The target is a NUMOD4 domain-containing protein from Bacillota. Its site spreads across strands, loops and helices, combining positively charged side chains with exposed hydrophobic ones.

Target sequence: MEHEEWKQCDEFPRYDISNEGNIRNHKTGRAMSTYISDRGYARVSLTEDGKQHTRNVSTLVGKMFVDGYENGMVVTHKDGDKTNPEASNLEWRNLNDILSENNGRKRKVRCIESGKEYDSIKECSLDTGIDRHSISRCTNRRSMHTKAGLHFEFVD

Starting design, a 90-residue minibinder: DIVDELFDIEEQLDGLSEIENIAKGLGLPTDMPMPSEENGQTVASDAFMQEFVRRAAEIAGFSEEEIEEAIAEMRAEREARRAAAEAAQQ

A model of the two together, with the target as the first chain:
Amino acid sequence: MEHEEWKQCDEFPRYDISNEGNIRNHKTGRAMSTYISDRGYARVSLTEDGKQHTRNVSTLVGKMFVDGYENGMVVTHKDGDKTNPEASNLEWRNLNDILSENNGRKRKVRCIESGKEYDSIKECSLDTGIDRHSISRCTNRRSMHTKAGLHFEFVD
Amino acid sequence: DIVDELFDIEEQLDGLSEIENIAKGLGLPTDMPMPSEENGQTVASDAFMQEFVRRAAEIAGFSEEEIEEAIAEMRAEREARRAAAEAAQQ
Repeated sequence: MEHEEWKQCDEFPRYDISNEGNIRNHKTGRAMSTYISDRGYARVSLTEDGKQHTRNVSTLVGKMFVDGYENGMVVTHKDGDKTNPEASNLEWRNLNDILSENNGRKRKVRCIESGKEYDSIKECSLDTGIDRHSISRCTNRRSMHTKAGLHFEFVD
Repeated sequence: DIVDELFDIEEQLDGLSEIENIAKGLGLPTDMPMPSEENGQTVASDAFMQEFVRRAAEIAGFSEEEIEEAIAEMRAEREARRAAAEAAQQ
């Protein structure tokens, strides 16, 4: 979809949301700022009844623009980029199905400097002494390093 | 990593009715404290998160030992978050 489409948000009627993940004040058209959470999701803070609520932008977009929602579903990102909340990148999936597909799977990681490979981030953390969060953030960005100055990547 | 995925899912729990539907779909106990809303934000209790992690890891096919490790890791992460939040209020 190349044309931006706007709808008044059902849950937060003072705001509009677009199929590209943009949010604006319904009356004034003022754009609302979004931010990226520690977990990598785009989020927005919206006011209703004098209270501030934070919401996942992809979930708002999914509810307004993506068919197929049923109770117990979560939105997923087709390209794997959680910062991309465009409706065309979203689909609803049942959480049980997502979890069942995991089947105990662990992704191997490699320390670039040492060449050592680990069966999981947990094993890497235990061996290196580097916290799991730091290793996890590194694995998708080769230029990013941990506090210890080491770099890690997934071994696919 | 199952724990990282579960914290990602926790962040997506935006509305109390949605959380209730997800908890029902996973088969979580109905007699424990459900998440509440504080200052417009959903706050999950440690008890809820423990049961969420246990049940999700069971569905994902992890062993009992791996489940207990995931629960311990979840509790440690939440304790670290609380410590950081308390320090920010100083």

At the outset, acidic residues in and around the binder's first helix pair with target Arg39, Arg43, Lys82 and Arg132, while its second and third helices cover target Leu95 and Leu99. Every structure and binding outcome here is computed, not measured. Each mutant is built on and compared with the current lead, the best design so far.

## Mutant 1: D8T

Binder Asp8, in helix 1, rests against target Arg39 and Tyr41 and forms a salt bridge with Lys82. Here's what D8T does to this binder: it leaves predicted affinity about unchanged. Threonine keeps only the Tyr41 contact, so the salt bridge seems dispensable. The starting design remains the current lead.

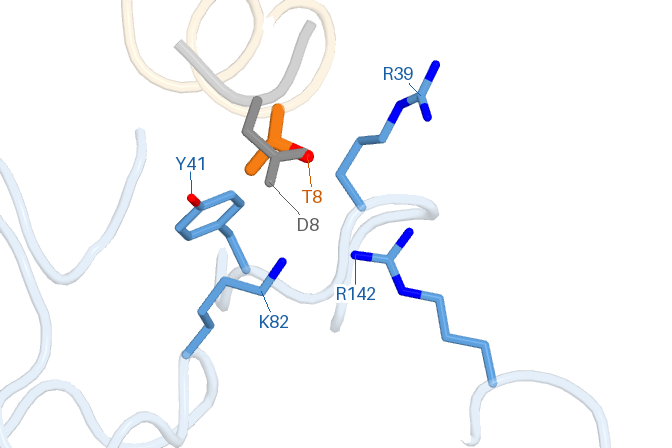
D8T, with the old side chain gray, the new one orange, and target Arg39, Tyr41, Lys82 and Arg142 blue. Here and below, any dashes link polar atoms that lie close in one sampled model; the description keeps to bonds found in a majority of the models.

## Mutant 2: F7L+F62Y

Binder Phe7, in helix 1, leans on target Arg39, and binder Phe62, in a loop, on target Gly104. The predicted affinity conferred by F7L+F62Y exceeds that of the current lead. Both contacts survive, and the tyrosine adds a hydrogen bond to target Asn102. Binder Arg81 also no longer sits near the like-charged target Arg39. Either substitution could be responsible, and both carry forward.

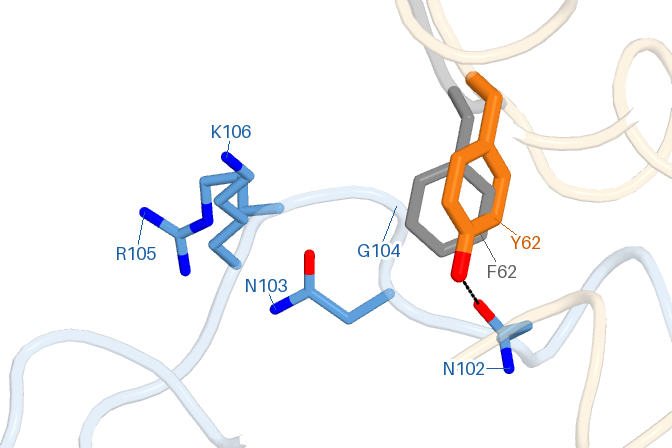
F62Y beside target residues Asn102 through Lys106.

## Mutant 3: L7F+A47E

Binder Leu7 touches target Arg39, while Ala47, in helix 3, has no stable target partner. Introducing L7F+A47E roughly preserves modelled affinity, and neither is kept. The restored phenylalanine still meets Arg39, and the glutamate finds no partner. This hints that F62Y mattered more in the previous pair, though A47E clouds the comparison.

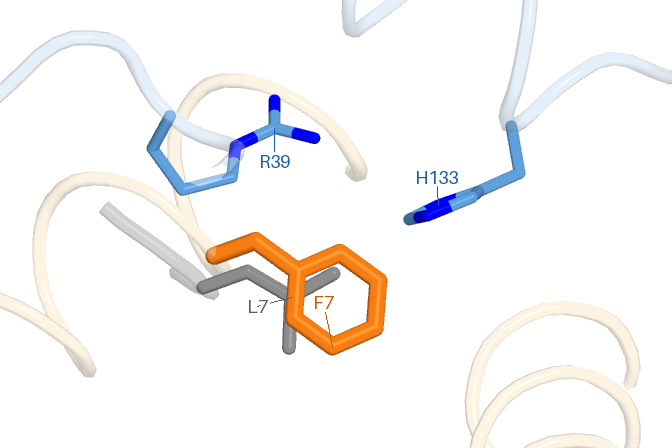
L7F with target Arg39 and His133.

## Mutant 4: L13K+A56Y

Binder Leu13, in a loop, grazes target Val74, and Ala56, in helix 3, sits against target Leu99. Should L13K+A56Y be made, recognition of the target is expected to deteriorate sharply. The lysine hydrogen-bonds to the backbone of target Met73. The tyrosine reaches both Leu99 and Leu95, while binder Ile22 loses Leu95. Crowding by the ring is plausible, but so is a cost from the new charge.

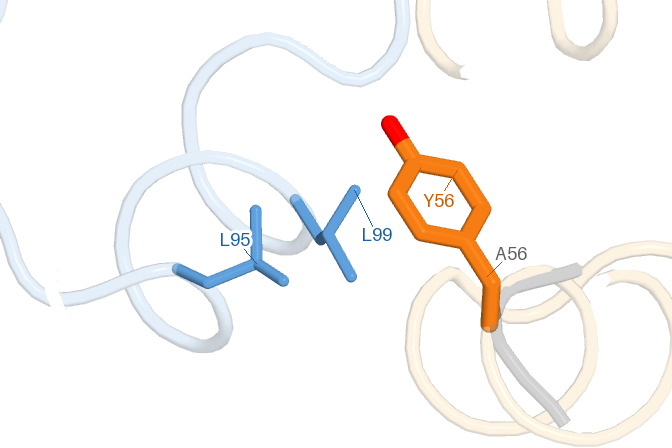
A56Y with target Leu95 and Leu99, the old binder overlaid on the new pose.

## Mutant 5: E77N

Binder Glu77, in helix 4, only brushes target His133. Here's what E77N does: it leaves computed affinity much the same, and it is not adopted. The asparagine makes no lasting contact. Binder Tyr62 also loses its hydrogen bond to target Asn102, which suggests that bond is not essential.

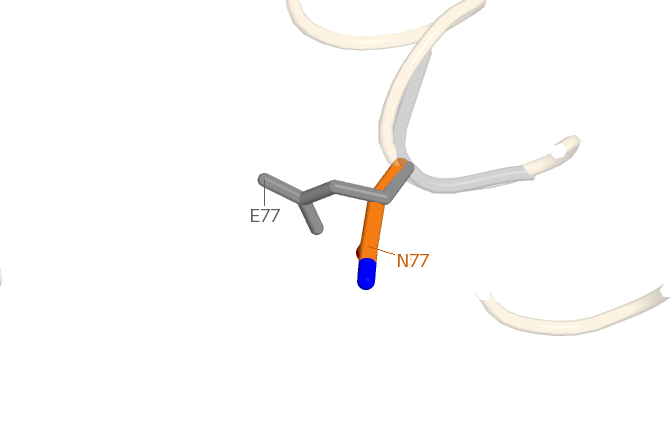
E77N, the old binder overlaid on the new pose, with no target residue near enough to draw.

## Mutant 6: A56V+E73Q

Binder Ala56 touches target Leu99, and Glu73, in helix 4, forms a salt bridge with target Arg132. The predicted affinity conferred by A56V+E73Q about equals that of the current lead, which stays. Valine retains Leu99, while glutamine hardly reaches Arg132. Modest growth at position 56 and loss of this salt bridge appear tolerable, at least together.

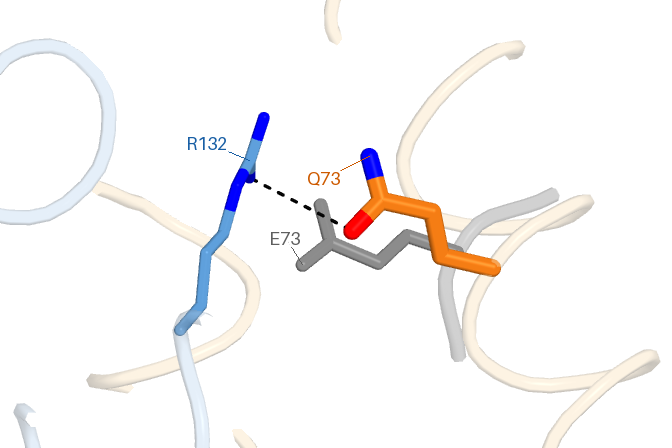
E73Q with target Arg132.

## Mutant 7: I19M

Binder Ile19, in helix 2, has no persistent contact with the target. Introducing I19M raises the binder's predicted affinity, and it joins the current lead. Methionine makes no such contact either, but binder Gln12 switches its hydrogen bond from target Tyr41 to the backbone of Val75. The benefit may be indirect, through altered packing within the binder.

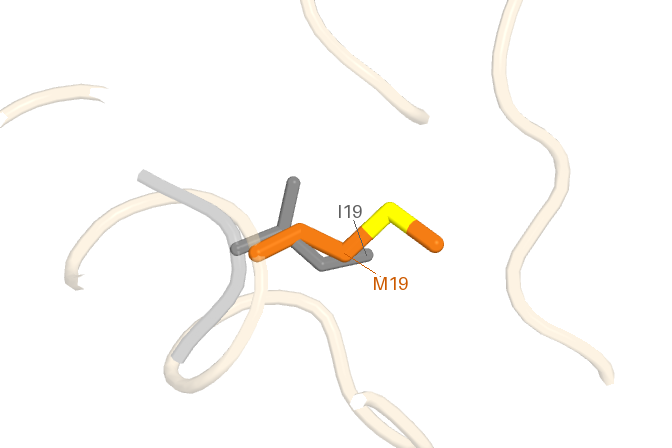
I19M, with no target residue close enough to show.

## Mutant 8: V3L

Binder Val3, in helix 1, lightly touches target Arg132. Should V3L be made, recognition is predicted to deteriorate. Leucine loses that touch, binder Gln12 returns from target Val75 to Tyr41, and binder Asn21 loses a backbone hydrogen bond with target Gly72. The larger side chain may subtly change how the binder sits.

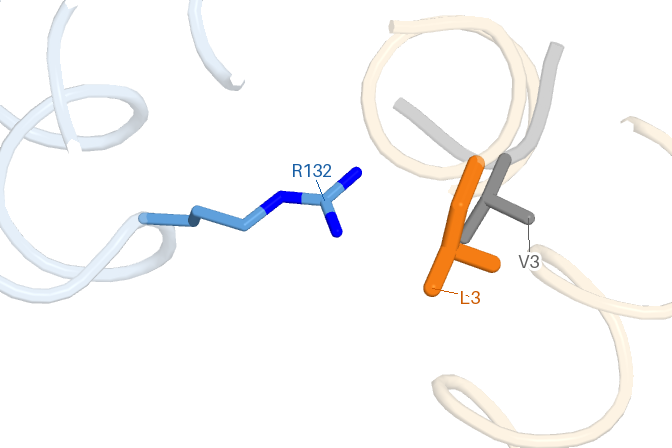
V3L with target Arg132.

## Mutant 9: A56E

Binder Ala56 offers just a methyl group to target Leu99. Here's what A56E does: it greatly lowers predicted affinity. Glutamate contacts target Leu95 and hydrogen-bonds to Asn96 and His133, but the pose shifts. Binder Glu11 and Gln12 lose their backbone-mediated bonds with target Arg43 and Val75, respectively. A long, charged side chain probably fits this hydrophobic spot poorly, and new local bonds need not repay distant losses.

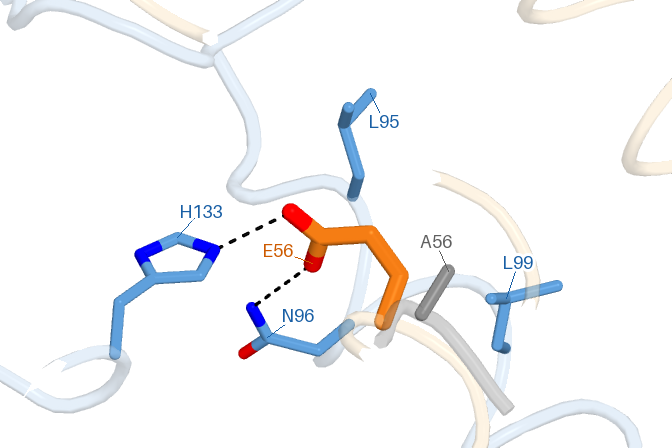
A56E with target Leu95, Asn96, Leu99 and His133, the old binder overlaid on the new pose.

## Mutant 10: S63N

Binder Ser63 lies in a loop, without a regular target partner. The modelled affinity conferred by S63N exceeds that of the current lead, so it carries forward. Asparagine has no partner either. Elsewhere, binder Glu11, Gln12 and Asn21 gain contacts with target Arg39, Val74 and Glu70, respectively, while other contacts disappear. This exchange offers no clear explanation.

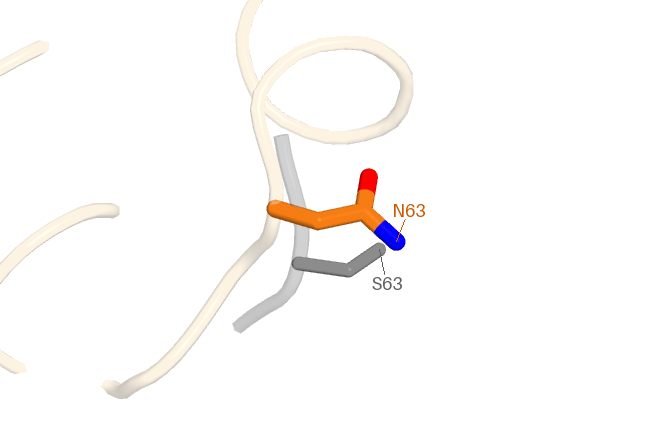
S63N, with no target residue within drawing range.

## Mutant 11: K24I+Q41E

Binder Lys24, in helix 2, lies against target Asn71, and binder Gln41, on a strand, skims target Gln52, His53 and Thr54. Introducing K24I+Q41E sharply lowers predicted affinity. Isoleucine scarcely reaches Asn71, glutamate has no stable contact, and binder Ile9 and Gln12 both lose target Val74. This pair alone cannot tell us which substitution does the damage.

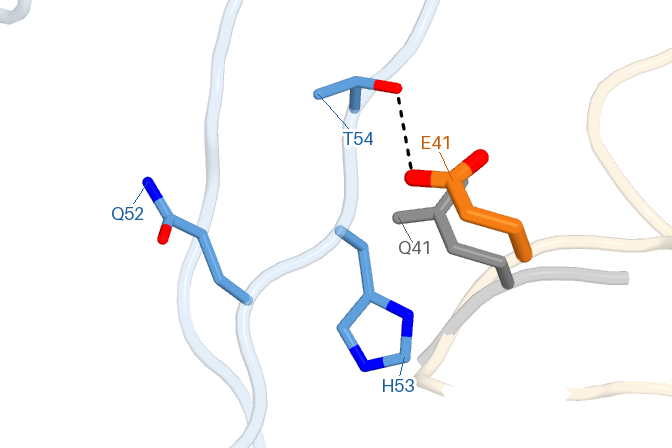
Q41E with target Gln52, His53 and Thr54.

## Mutant 12: E18V+Q41E

Binder Glu18, in helix 2, forms a salt bridge with target Lys63 but also lies near the target's Glu11. Binder Gln41 skims target Gln52 through Thr54. Should E18V+Q41E be made, recognition is expected to deteriorate. Valine only grazes target Lys63 and Tyr69, and the new glutamate brushes Thr54. Losing the salt bridge may outweigh relief from charge repulsion, although Q41E could contribute.

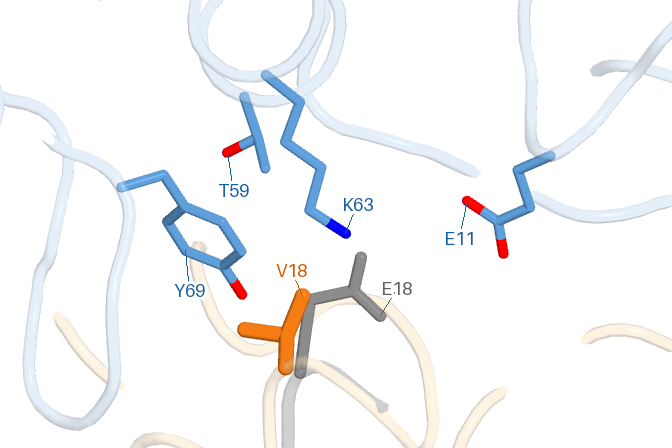
E18V with target Glu11, Thr59, Lys63 and Tyr69.

## Mutant 13: D1N

Asp1, at the binder's amino terminus, pairs with target Arg132. Here's what D1N does: it lowers computed affinity. The salt bridge disappears, as does the hydrogen bond from binder Asp4 to target Ser136. Because asparagine is similar in size but neutral, the charge is probably what holds this end in place.

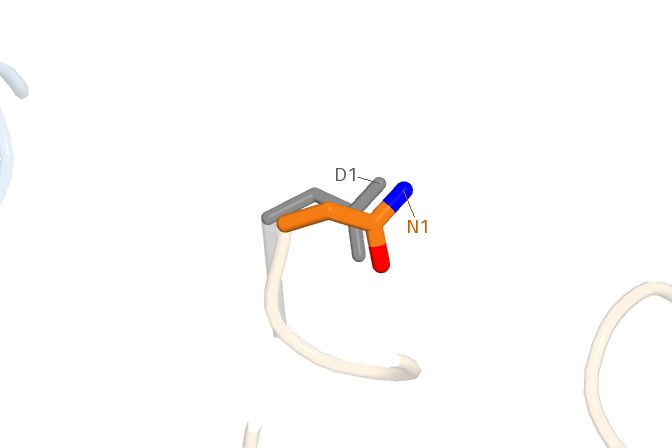
D1N, the old binder overlaid on the new pose, with no target residue near enough to draw.

## Mutant 14: K24I

Binder Lys24, which rests on target Asn71, now changes alone. The predicted affinity conferred by K24I trails that of the current lead by a wide margin. The Asn71 contact again fades, and binder Ile9 and Gln12 again lose target Val74. K24I could therefore account for mutant 11 by itself. Lysine's long, flexible chain likely suits this polar loop better than a shorter, branched hydrophobe does.

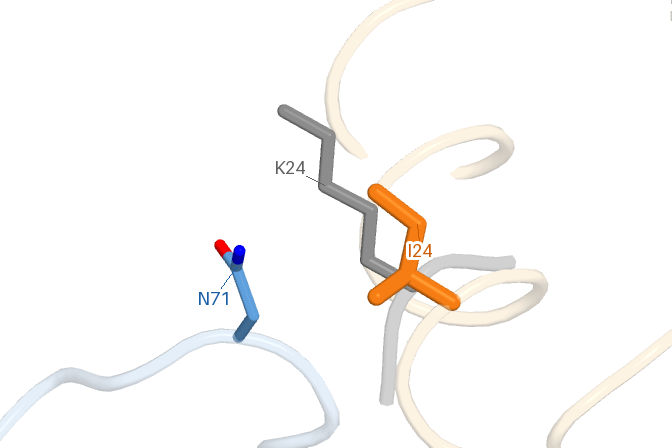
K24I with target Asn71.

## Mutant 15: D8Q+E11Y

In helix 1, binder Asp8 forms salt bridges with target Arg39 and Lys82, while binder Glu11 pairs with target Arg43 and hydrogen-bonds to Ser37. Introducing D8Q+E11Y greatly lowers modelled affinity. Glutamine makes a backbone-mediated bond with target Tyr41, and tyrosine spreads over the site and bonds to target Asp38. However, those salt bridges vanish, along with that between binder Asp4 and Arg39. Added packing apparently cannot replace charge pairing on this basic patch.

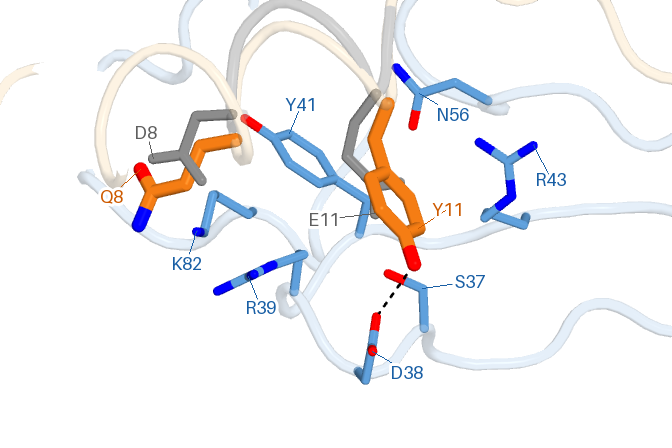
D8Q+E11Y with target residues including Ser37, Asp38, Arg39, Tyr41, Arg43 and Lys82.

## Mutant 16: A56M+E73D

Binder Ala56 meets target Leu99, and binder Glu73 pairs with target Arg132. Should A56M+E73D be made, recognition is predicted to deteriorate severely. Aspartate preserves the salt bridge, methionine extends to target Leu95, and binder Gln12 loses target Val74 and Val75. Given the tyrosine and glutamate results, bulk at position 56 is the likelier cause, though it is not isolated here.

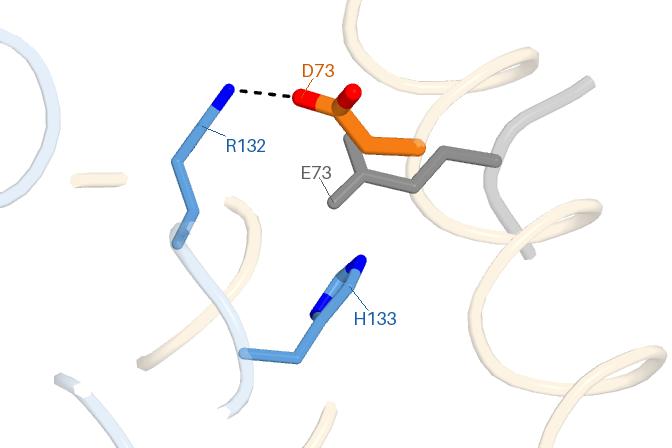
E73D with target Arg132 and His133.

## Mutant 17: I2Y

Binder Ile2, in helix 1, makes glancing contact with target Leu99. Here's what I2Y does: it lowers predicted affinity steeply. Tyrosine touches Leu99 just as lightly, so the local contact does not explain the drop. The ring may unsettle helix 1, since binder Asp4 loses target Ser136 and binder Ile9 and Gln12 lose target Val74.

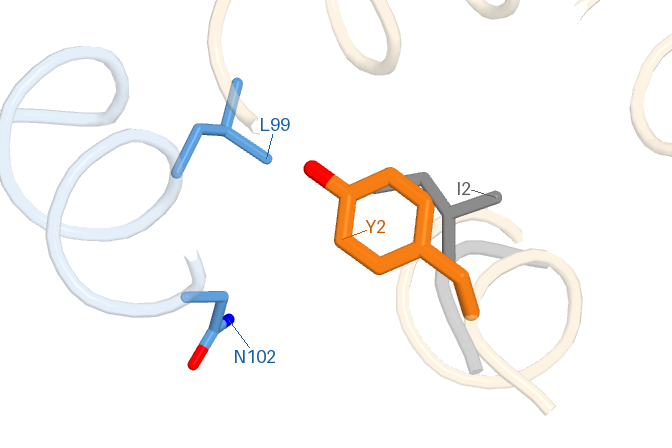
I2Y with target Leu99 and Asn102, the old binder overlaid on the new pose.

## Mutant 18: Q12Y+G61Y

Binder Gln12 lies on target Val74 and Val75 and bonds to the latter's backbone, while binder Gly61, in a loop, grazes target Asn103. The predicted affinity conferred by Q12Y+G61Y falls far below that of the current lead. Binder Tyr12 keeps the glutamine's contacts and adds target Tyr41, and binder Tyr61 reaches target Arg105. Yet binder Glu11 loses its salt bridge to target Arg43, and binder Ile9 loses Val74. Accommodating either ring may disturb more valuable interactions.

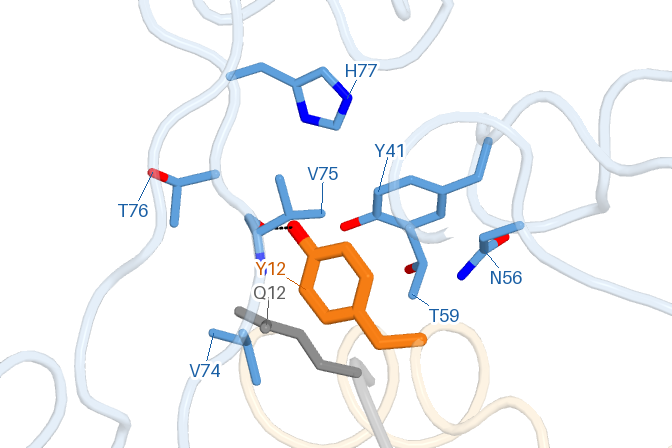
Q12Y with target residues including Tyr41, Val74 and Val75.

## The final design and what the target wants

The best design carries F7L+I19M+F62Y+S63N. It is predicted to bind far better than the starting design, and its interface is modelled with confidence.

Final sequence: DIVDELLDIEEQLDGLSEMENIAKGLGLPTDMPMPSEENGQTVASDAFMQEFVRRAAEIAGYNEEEIEEAIAEMRAEREARRAAAEAAQQ

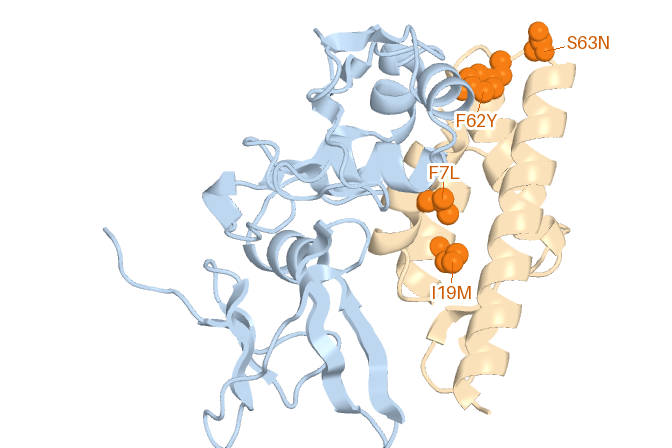
The final complex, with the target pale blue, the binder pale orange, and side chains that differ from the start as orange spheres.

The predictions favor acidic side chains facing the target's basic ones: binder Asp1 at Arg132, Asp4 and Asp8 at Arg39, Glu11 and Asp14 at Arg43, and Glu18 at Lys63. These are not equally important. Neutralizing Asp1 costs predicted affinity, whereas D8T and, alongside A56V, E73Q are tolerated.

The target's hydrophobic patch is matched by aliphatic side chains, with binder Ile9, Ile22 and Leu26 on Leu95, and binder Ala56 and Ile59 on Leu99. Position 56 is best kept small, as alanine or perhaps valine. The models also favor binder Gln12 against target Val74 and Val75, and the polar binder residues Asn21 and Lys24 along the loop around target Asn71. Met19 and Asn63 appear to help the binder indirectly, while Leu7 and Tyr62 are supported only as a pair.

The predictions disfavor long or bulky residues at binder position 56, the larger side chains tried at positions 2 and 3, isoleucine at 24, tyrosines at both 12 and 61, and neutralizing 8 and 11 together. Several of these add local contacts while disturbing helix 1, so a substitution is best judged by its effect on the whole interface.